Designing a minibinder against a bacterial hydrogenase iron-sulfur subunit

A tyrosine on one of the target's helices is the landmark of this site, set beside a hydrophobic patch with charged residues around its rim. The target is a bacterial hydrogenase iron-sulfur subunit, and the binder is a helical protein of 89 residues. All structures and changes in binding described here are computed, not measured.

Target sequence: MTASEPQSAEITEPGHTGRQPRLVGFLCMSGAQVFNDLSHPARRRLPAHFTGIPVECLLQVHAREIFKALLYGADGILLAACASEFCRHTRAEVRQHVANLWRAMESYRIAPSRLRLEWISAREEEKFFRVLAEMQESLRRFPPLPAVKELGRNLTYCG

Starting binder: GPKSGNPLPVFIVEFIIEQLNKKGKLTESDKKENKELLAEFYERFDSGEDISDDFIKEIVKDFVDFLKKNRERLGADQLIKDLEEQFLN

At the start, the binder surrounds that tyrosine, Tyr72, with residues from its first two helices, while its fourth helix reaches target Phe35 and Thr51. Every replacement is made in the binder. Each mutant is built on and compared with the baseline, the best design so far.

1. Problem: Is the N6Y mutant a better binder than the baseline? Solution: No, it is predicted to be poorer. Binder Asn6 sits in a loop against target Arg22. Tyrosine keeps that contact and adds target Gly73, but the salt bridge from binder Glu18 to target Arg64 disappears. The larger ring may disturb how the neighbouring helix sits. The starting design remains the baseline.

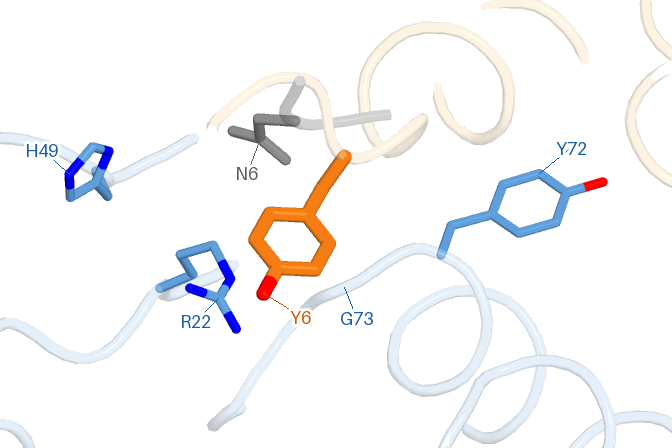
N6Y is shown with the old side chain in gray, the new one in orange, and target Arg22, His49, Tyr72 and Gly73 in blue. Throughout, dashed lines are the polar contacts of just the one model drawn; the text counts only contacts that most of the models share.

2. Problem: Does Q86I damage the interface? Solution: Yes, predicted binding suffers greatly. Binder Gln86, in the fourth helix, rests on target Phe35 and Thr51 and hydrogen-bonds to the backbone of Gly52. Isoleucine has no polar group to make that bond, a plausible cause, although the mutant cannot be placed reliably on the target.

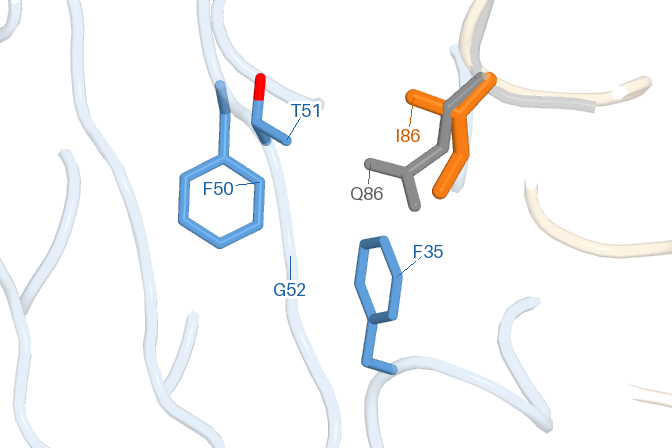
Q86I is laid onto the baseline pose beside target Phe35, Thr51 and Gly52.

3. Problem: Does the mutant with F15Y and E85D hold the target more tightly? Solution: Seemingly not; its modelled grip loosens sharply, and no dependable pose emerges. Binder Phe15, in the first helix, lies against target Phe26, Ile53, Val55 and Glu65, whereas binder Glu85 only grazes target Arg43. A hydroxyl may be costly to bury in that largely nonpolar patch, but the two replacements are not tested separately.

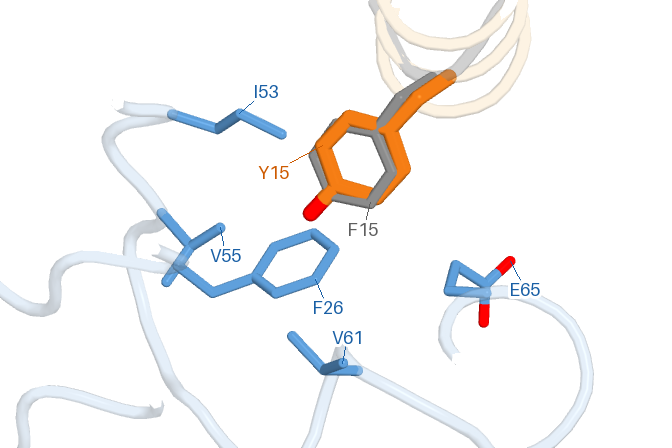
F15Y is laid onto the baseline pose among target Phe26, Ile53, Val55 and Glu65.

4. Problem: Does E14D make a better binder? Solution: No, the prediction is a poorer one. Binder Glu14, in the first helix, forms a salt bridge with target Lys68, hydrogen-bonds to Tyr72 and leans on Tyr72 and Tyr157. Aspartate keeps only the salt bridge, and binder Val10 also loses target Tyr72. One carbon shorter, it probably cannot reach both the lysine and the tyrosine.

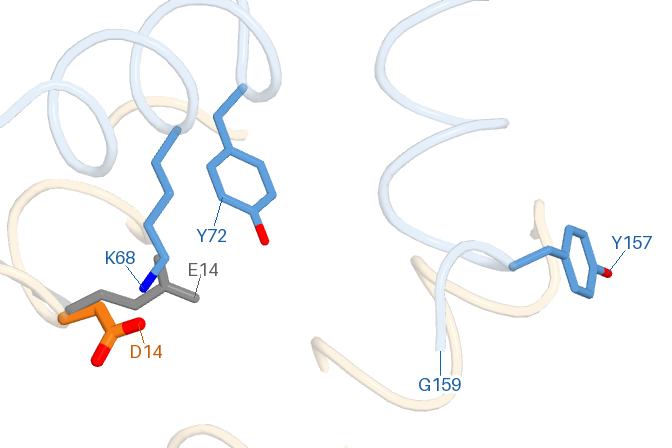
E14D appears with target Lys68, Tyr72 and Tyr157.

5. Problem: Do E18D and F87Y together harm the interface? Solution: Yes, binding is expected to suffer. In the first helix, binder Asp18 loses the glutamate's salt bridge with target Arg64 yet stays near the like charge of Glu65. In the fourth, binder Tyr87 hydrogen-bonds to target Thr51, where phenylalanine had packed. Either the uncompensated repulsion or the lost packing could be responsible.

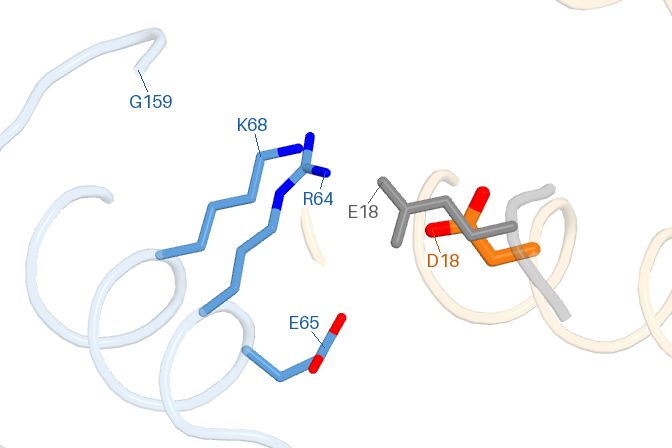
E18D appears with target Arg64, Glu65 and Lys68.

6. Problem: Does Q86K tighten the binder's hold? Solution: Apparently not; the computed hold loosens. Lysine hydrogen-bonds to the backbone of target Ala48 and Phe50, giving up the glutamine's bond to Gly52 and its packing against Phe35 and Thr51. Together with Q86I, this suggests that the amide fits here in a way that neither a branched hydrocarbon nor a long amine reproduces.

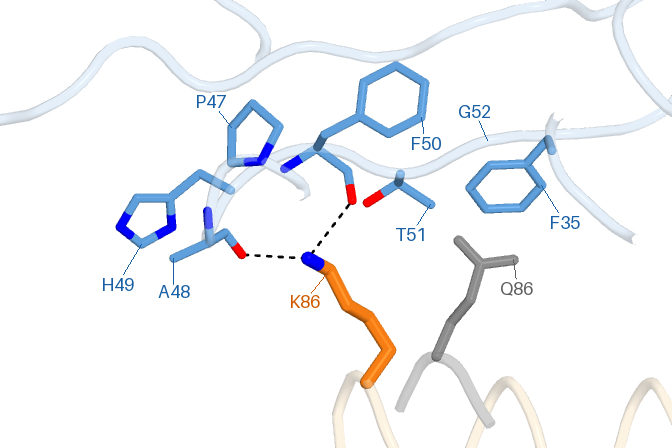
Q86K appears with target Phe35, Ala48, Phe50, Thr51 and Gly52.

7. Problem: Is the mutant with P7L, E14P and K22Y a better binder? Solution: No, it is predicted to be far poorer, and its placement is uncertain. In the baseline, binder Pro7 and Glu14 both touch target Tyr72, while binder Lys22 has no lasting partner. Proline at position 14 removes the charge that pairs with target Lys68 and may kink the first helix, though the blame cannot be assigned to it alone.

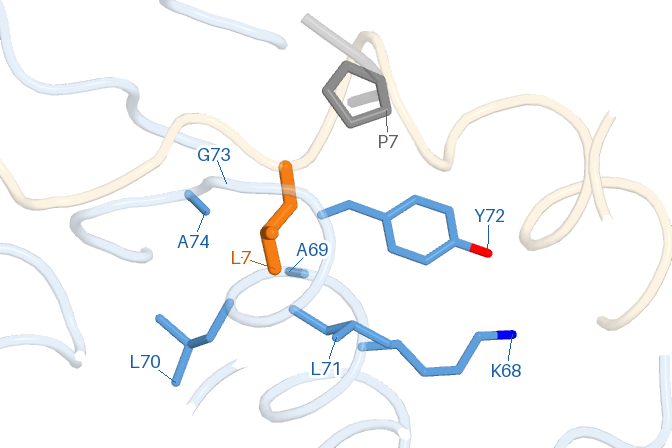
P7L is laid onto the baseline pose beside the target stretch from Lys68 to Ala74.

8. Problem: Do E14D, F45V and F87Q damage the interface? Solution: Yes, modelled binding suffers. Binder Asp14 now holds no stable contact, even with target Lys68. In the second helix, binder Phe45 lies on target Leu71 and Tyr72, but valine merely brushes Gly152. Binder Gln87 loses the phenylalanine's contact with target Thr51. All three losses may contribute, and E14D is already unfavorable alone.

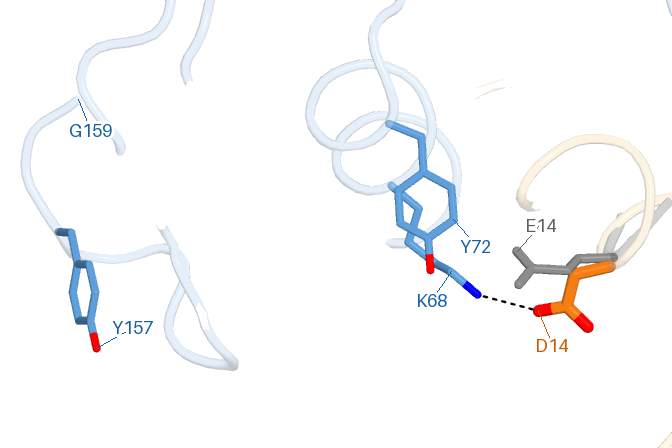
E14D in this mutant appears with target Lys68, Tyr72 and Tyr157.

9. Problem: Do F41Y and Y42F give a firmer grip? Solution: Seemingly not; the predicted grip is much looser. The pair moves a hydroxyl between neighbours in the second helix. Binder position 41 loses its packing against target Tyr72, and position 42 trades faint contacts with target Tyr72 and Tyr157 for packing against Arg64. The binder shifts, parting its Phe45 from target Tyr72 and its Glu18 from target Arg64. The aromatic cluster may be sensitive to where a polar group falls.

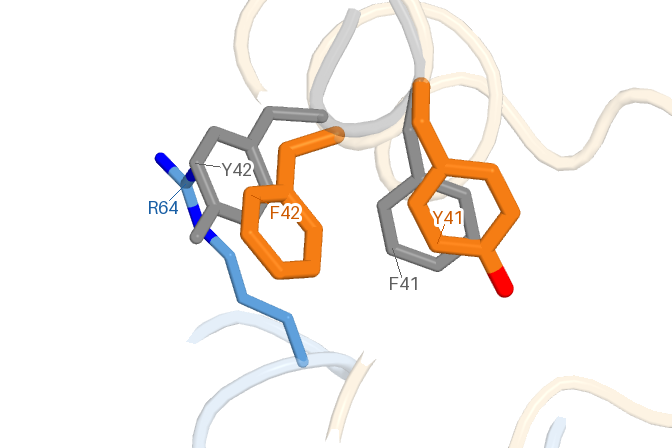
F41Y and Y42F appear with target Arg64, with the old binder laid onto the new pose.

10. Problem: Does P7V improve on the baseline? Solution: No, it is computed to bind far more poorly. Valine touches target Tyr72, as proline does, but the binder changes position and its Glu18 loses the salt bridge with target Arg64. Proline's rigid ring may set the geometry at the start of the first helix, so keeping the contact is not enough.

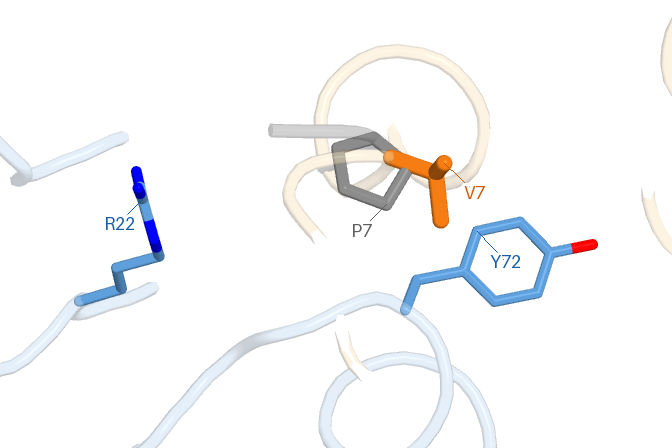
P7V appears with target Arg22 and Tyr72.

11. Problem: Do L8H and D82F hurt the interface? Solution: Yes, predicted binding suffers severely, leaving no trustworthy pose. Binder Leu8, in the first helix, nestles among target Arg22, Val24, Ala69, Tyr72, Gly73 and Ala74. Binder Asp82, in the fourth, only skims target Asn36 and Pro54. Polar histidine probably suits the leucine's pocket poorly, although the bulky phenylalanine may also interfere.

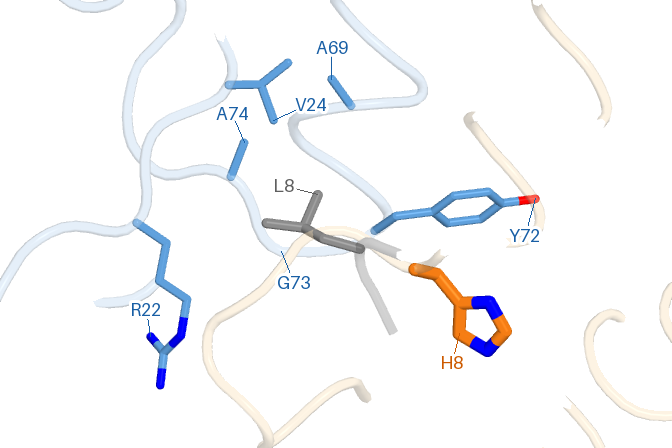
L8H appears among target Arg22, Val24, Ala69, Tyr72 and Ala74.

12. Problem: Does the D82N mutant hold on more tightly? Solution: Seemingly yes; its predicted grip is firmer. Where aspartate has only glancing contact with target Asn36 and Pro54, asparagine hydrogen-bonds to Asn36. The neutral amide is about the same size and can donate as well as accept a hydrogen bond, which likely explains the gain. D82N joins the baseline.

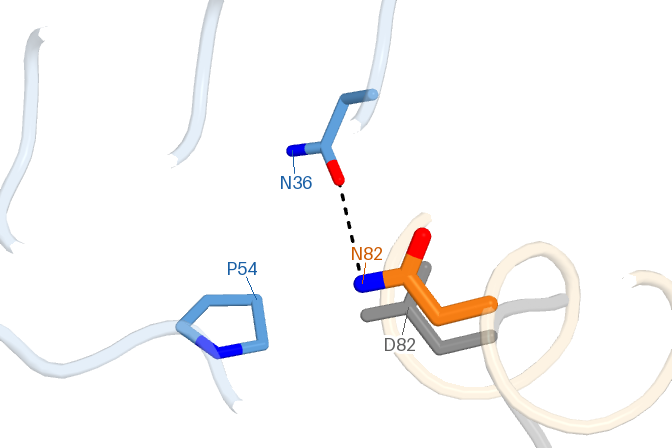
D82N appears with target Asn36 and Pro54.

13. Problem: Do N6E, G48E and K81S make a better binder? Solution: No, a poorer one is predicted. In the binder's loops, Glu6 still rests on target Arg22 and Glu48 newly meets target Lys149, but neither forms a salt bridge. Binder Ser81 loses the lysine's faint touch on target Asn36, while binder Leu8 gains a backbone hydrogen bond with target Tyr72. These contacts do not explain the decline, and the baseline stands.

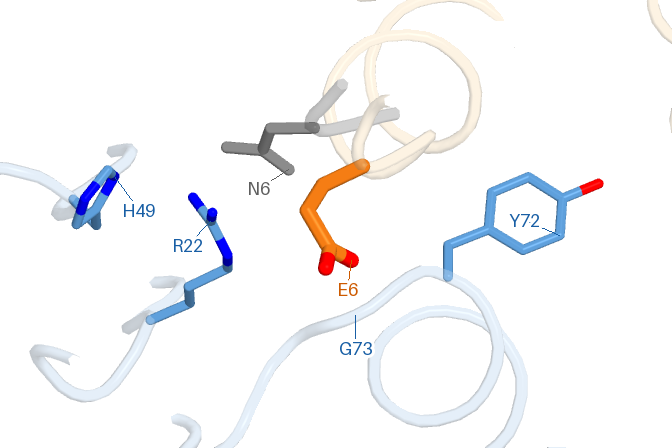
N6E appears with target Arg22, His49, Tyr72 and Gly73.

14. Problem: Does F15V damage the interface? Solution: Yes, computed binding suffers. Of the phenylalanine's target partners, Phe26, Ile53, Val55 and Glu65, valine retains only Ile53. Hydrophobic character alone seems insufficient, and the position probably needs a side chain large enough to span the patch.

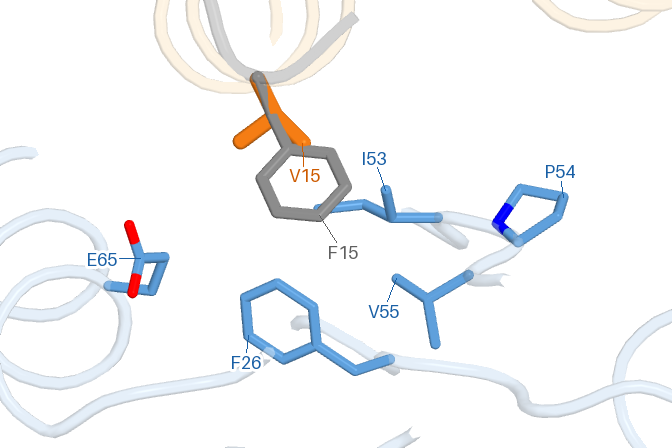
F15V appears with target Phe26, Ile53, Val55 and Glu65.

15. Problem: Do L8A and S47K strengthen the hold? Solution: Apparently not; the modelled hold weakens greatly. Binder Ala8 makes a backbone hydrogen bond with target Tyr72 but loses the leucine's packing against Arg22, Val24, Tyr72 and Ala74. Binder Lys47 grazes target Lys149, where serine had no regular partner, and binder Gln78 gains a hydrogen bond to target Asn36. The emptied pocket is the likelier cause, though L8A is not tested alone.

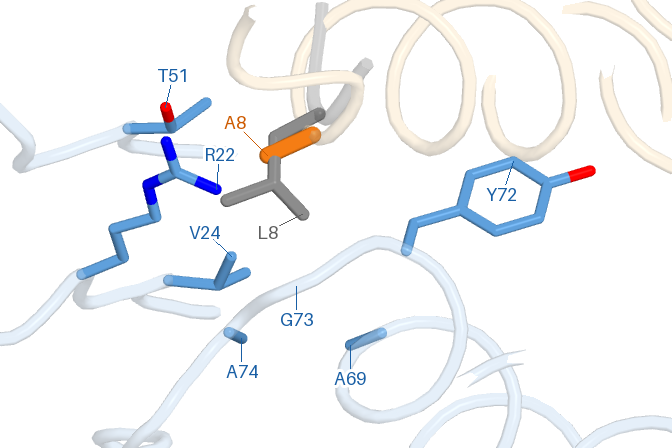
L8A appears among target Arg22, Val24, Tyr72 and Ala74.

16. Problem: Do S4P, Y42H and L79K harm the interface? Solution: No, they are predicted to benefit binding. Binder positions 4 and 79 make no lasting target contact before or after, and His42 brushes target Tyr72 as the tyrosine did. Binder Leu8 regains contact with target Gly73. The contacts explain little, though proline might stiffen the opening loop and lysine might suit the fourth helix's surface. All three replacements enter the baseline.

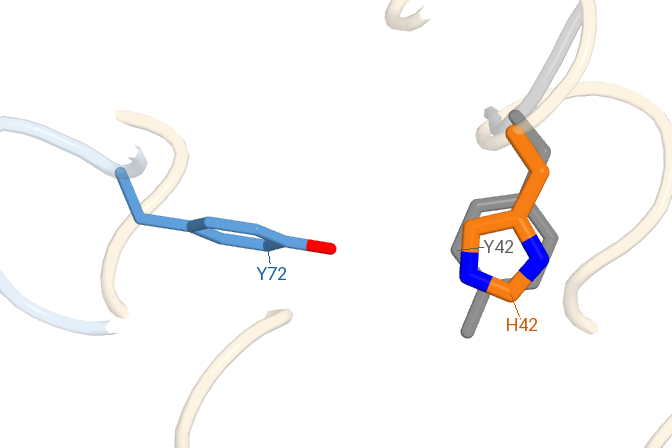
Y42H appears with target Tyr72.

17. Problem: Does the mutant with I12A and R71I grip more tightly? Solution: Seemingly yes; its computed grip improves. Binder Ile12, in the first helix, touches target Thr51 and Ile53, and alanine keeps only Ile53. Binder position 71, in the third helix, has no steady partner either way. Binder Gln86 gains packing against target Gly52, while binder Leu8 loses target Gly73. A smaller residue at 12 may let the fourth helix settle closer, but neither replacement is isolated. Both are kept.

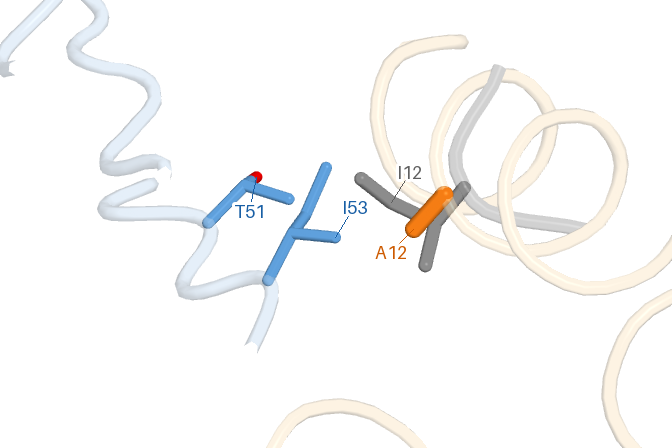
I12A appears with target Thr51 and Ile53.

This last mutant is the best design overall. It carries S4P, I12A, Y42H, R71I, L79K and D82N, has a confidently modelled interface, and is predicted to bind far better than the start.

Final binder: GPKPGNPLPVFAVEFIIEQLNKKGKLTESDKKENKELLAEFHERFDSGEDISDDFIKEIVKDFVDFLKKNIERLGADQKIKNLEEQFLN

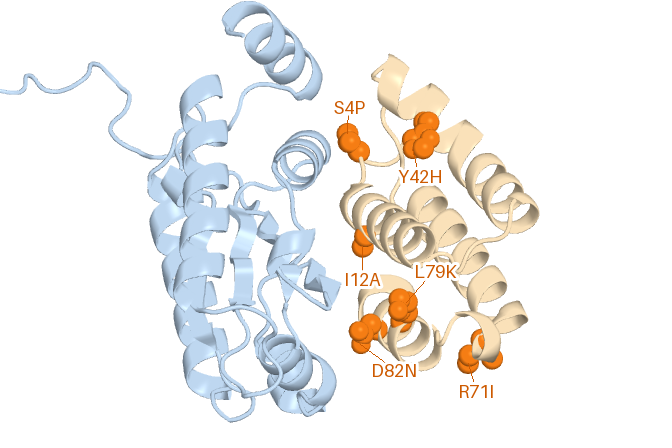
The final complex shows the target in pale blue and the binder in pale orange, with side chains that differ from the start as orange spheres.

The predictions favor a binder whose first helix carries most of the interface. It has leucine at 8 for the pocket between target Val24 and Tyr72, phenylalanine at 15 to span target Phe26, Ile53 and Val55, and glutamate at 14 to reach both target Lys68 and Tyr72. Binder Pro7, Val10, Phe11, Phe41 and Phe45 complete the enclosure of that tyrosine, although Val10 and Phe11 are never varied. Alanine suffices at binder position 12, at least alongside R71I.

On the fourth helix, the predictions favor neutral amides: asparagine at 82 for target Asn36, and glutamine at 86 for the backbone of target Gly52. Beside them, binder Glu85 pairs with target Arg43 and binder Phe87 covers target Thr51.

The predictions argue against shortening binder Glu14 or Phe15, exchanging Pro7 for valine, placing tyrosine at 6, or giving up the amide at 86. With less certainty, since those replacements come in combinations, they also argue against disturbing Leu8 or the binder's phenylalanines at 41, 45 and 87.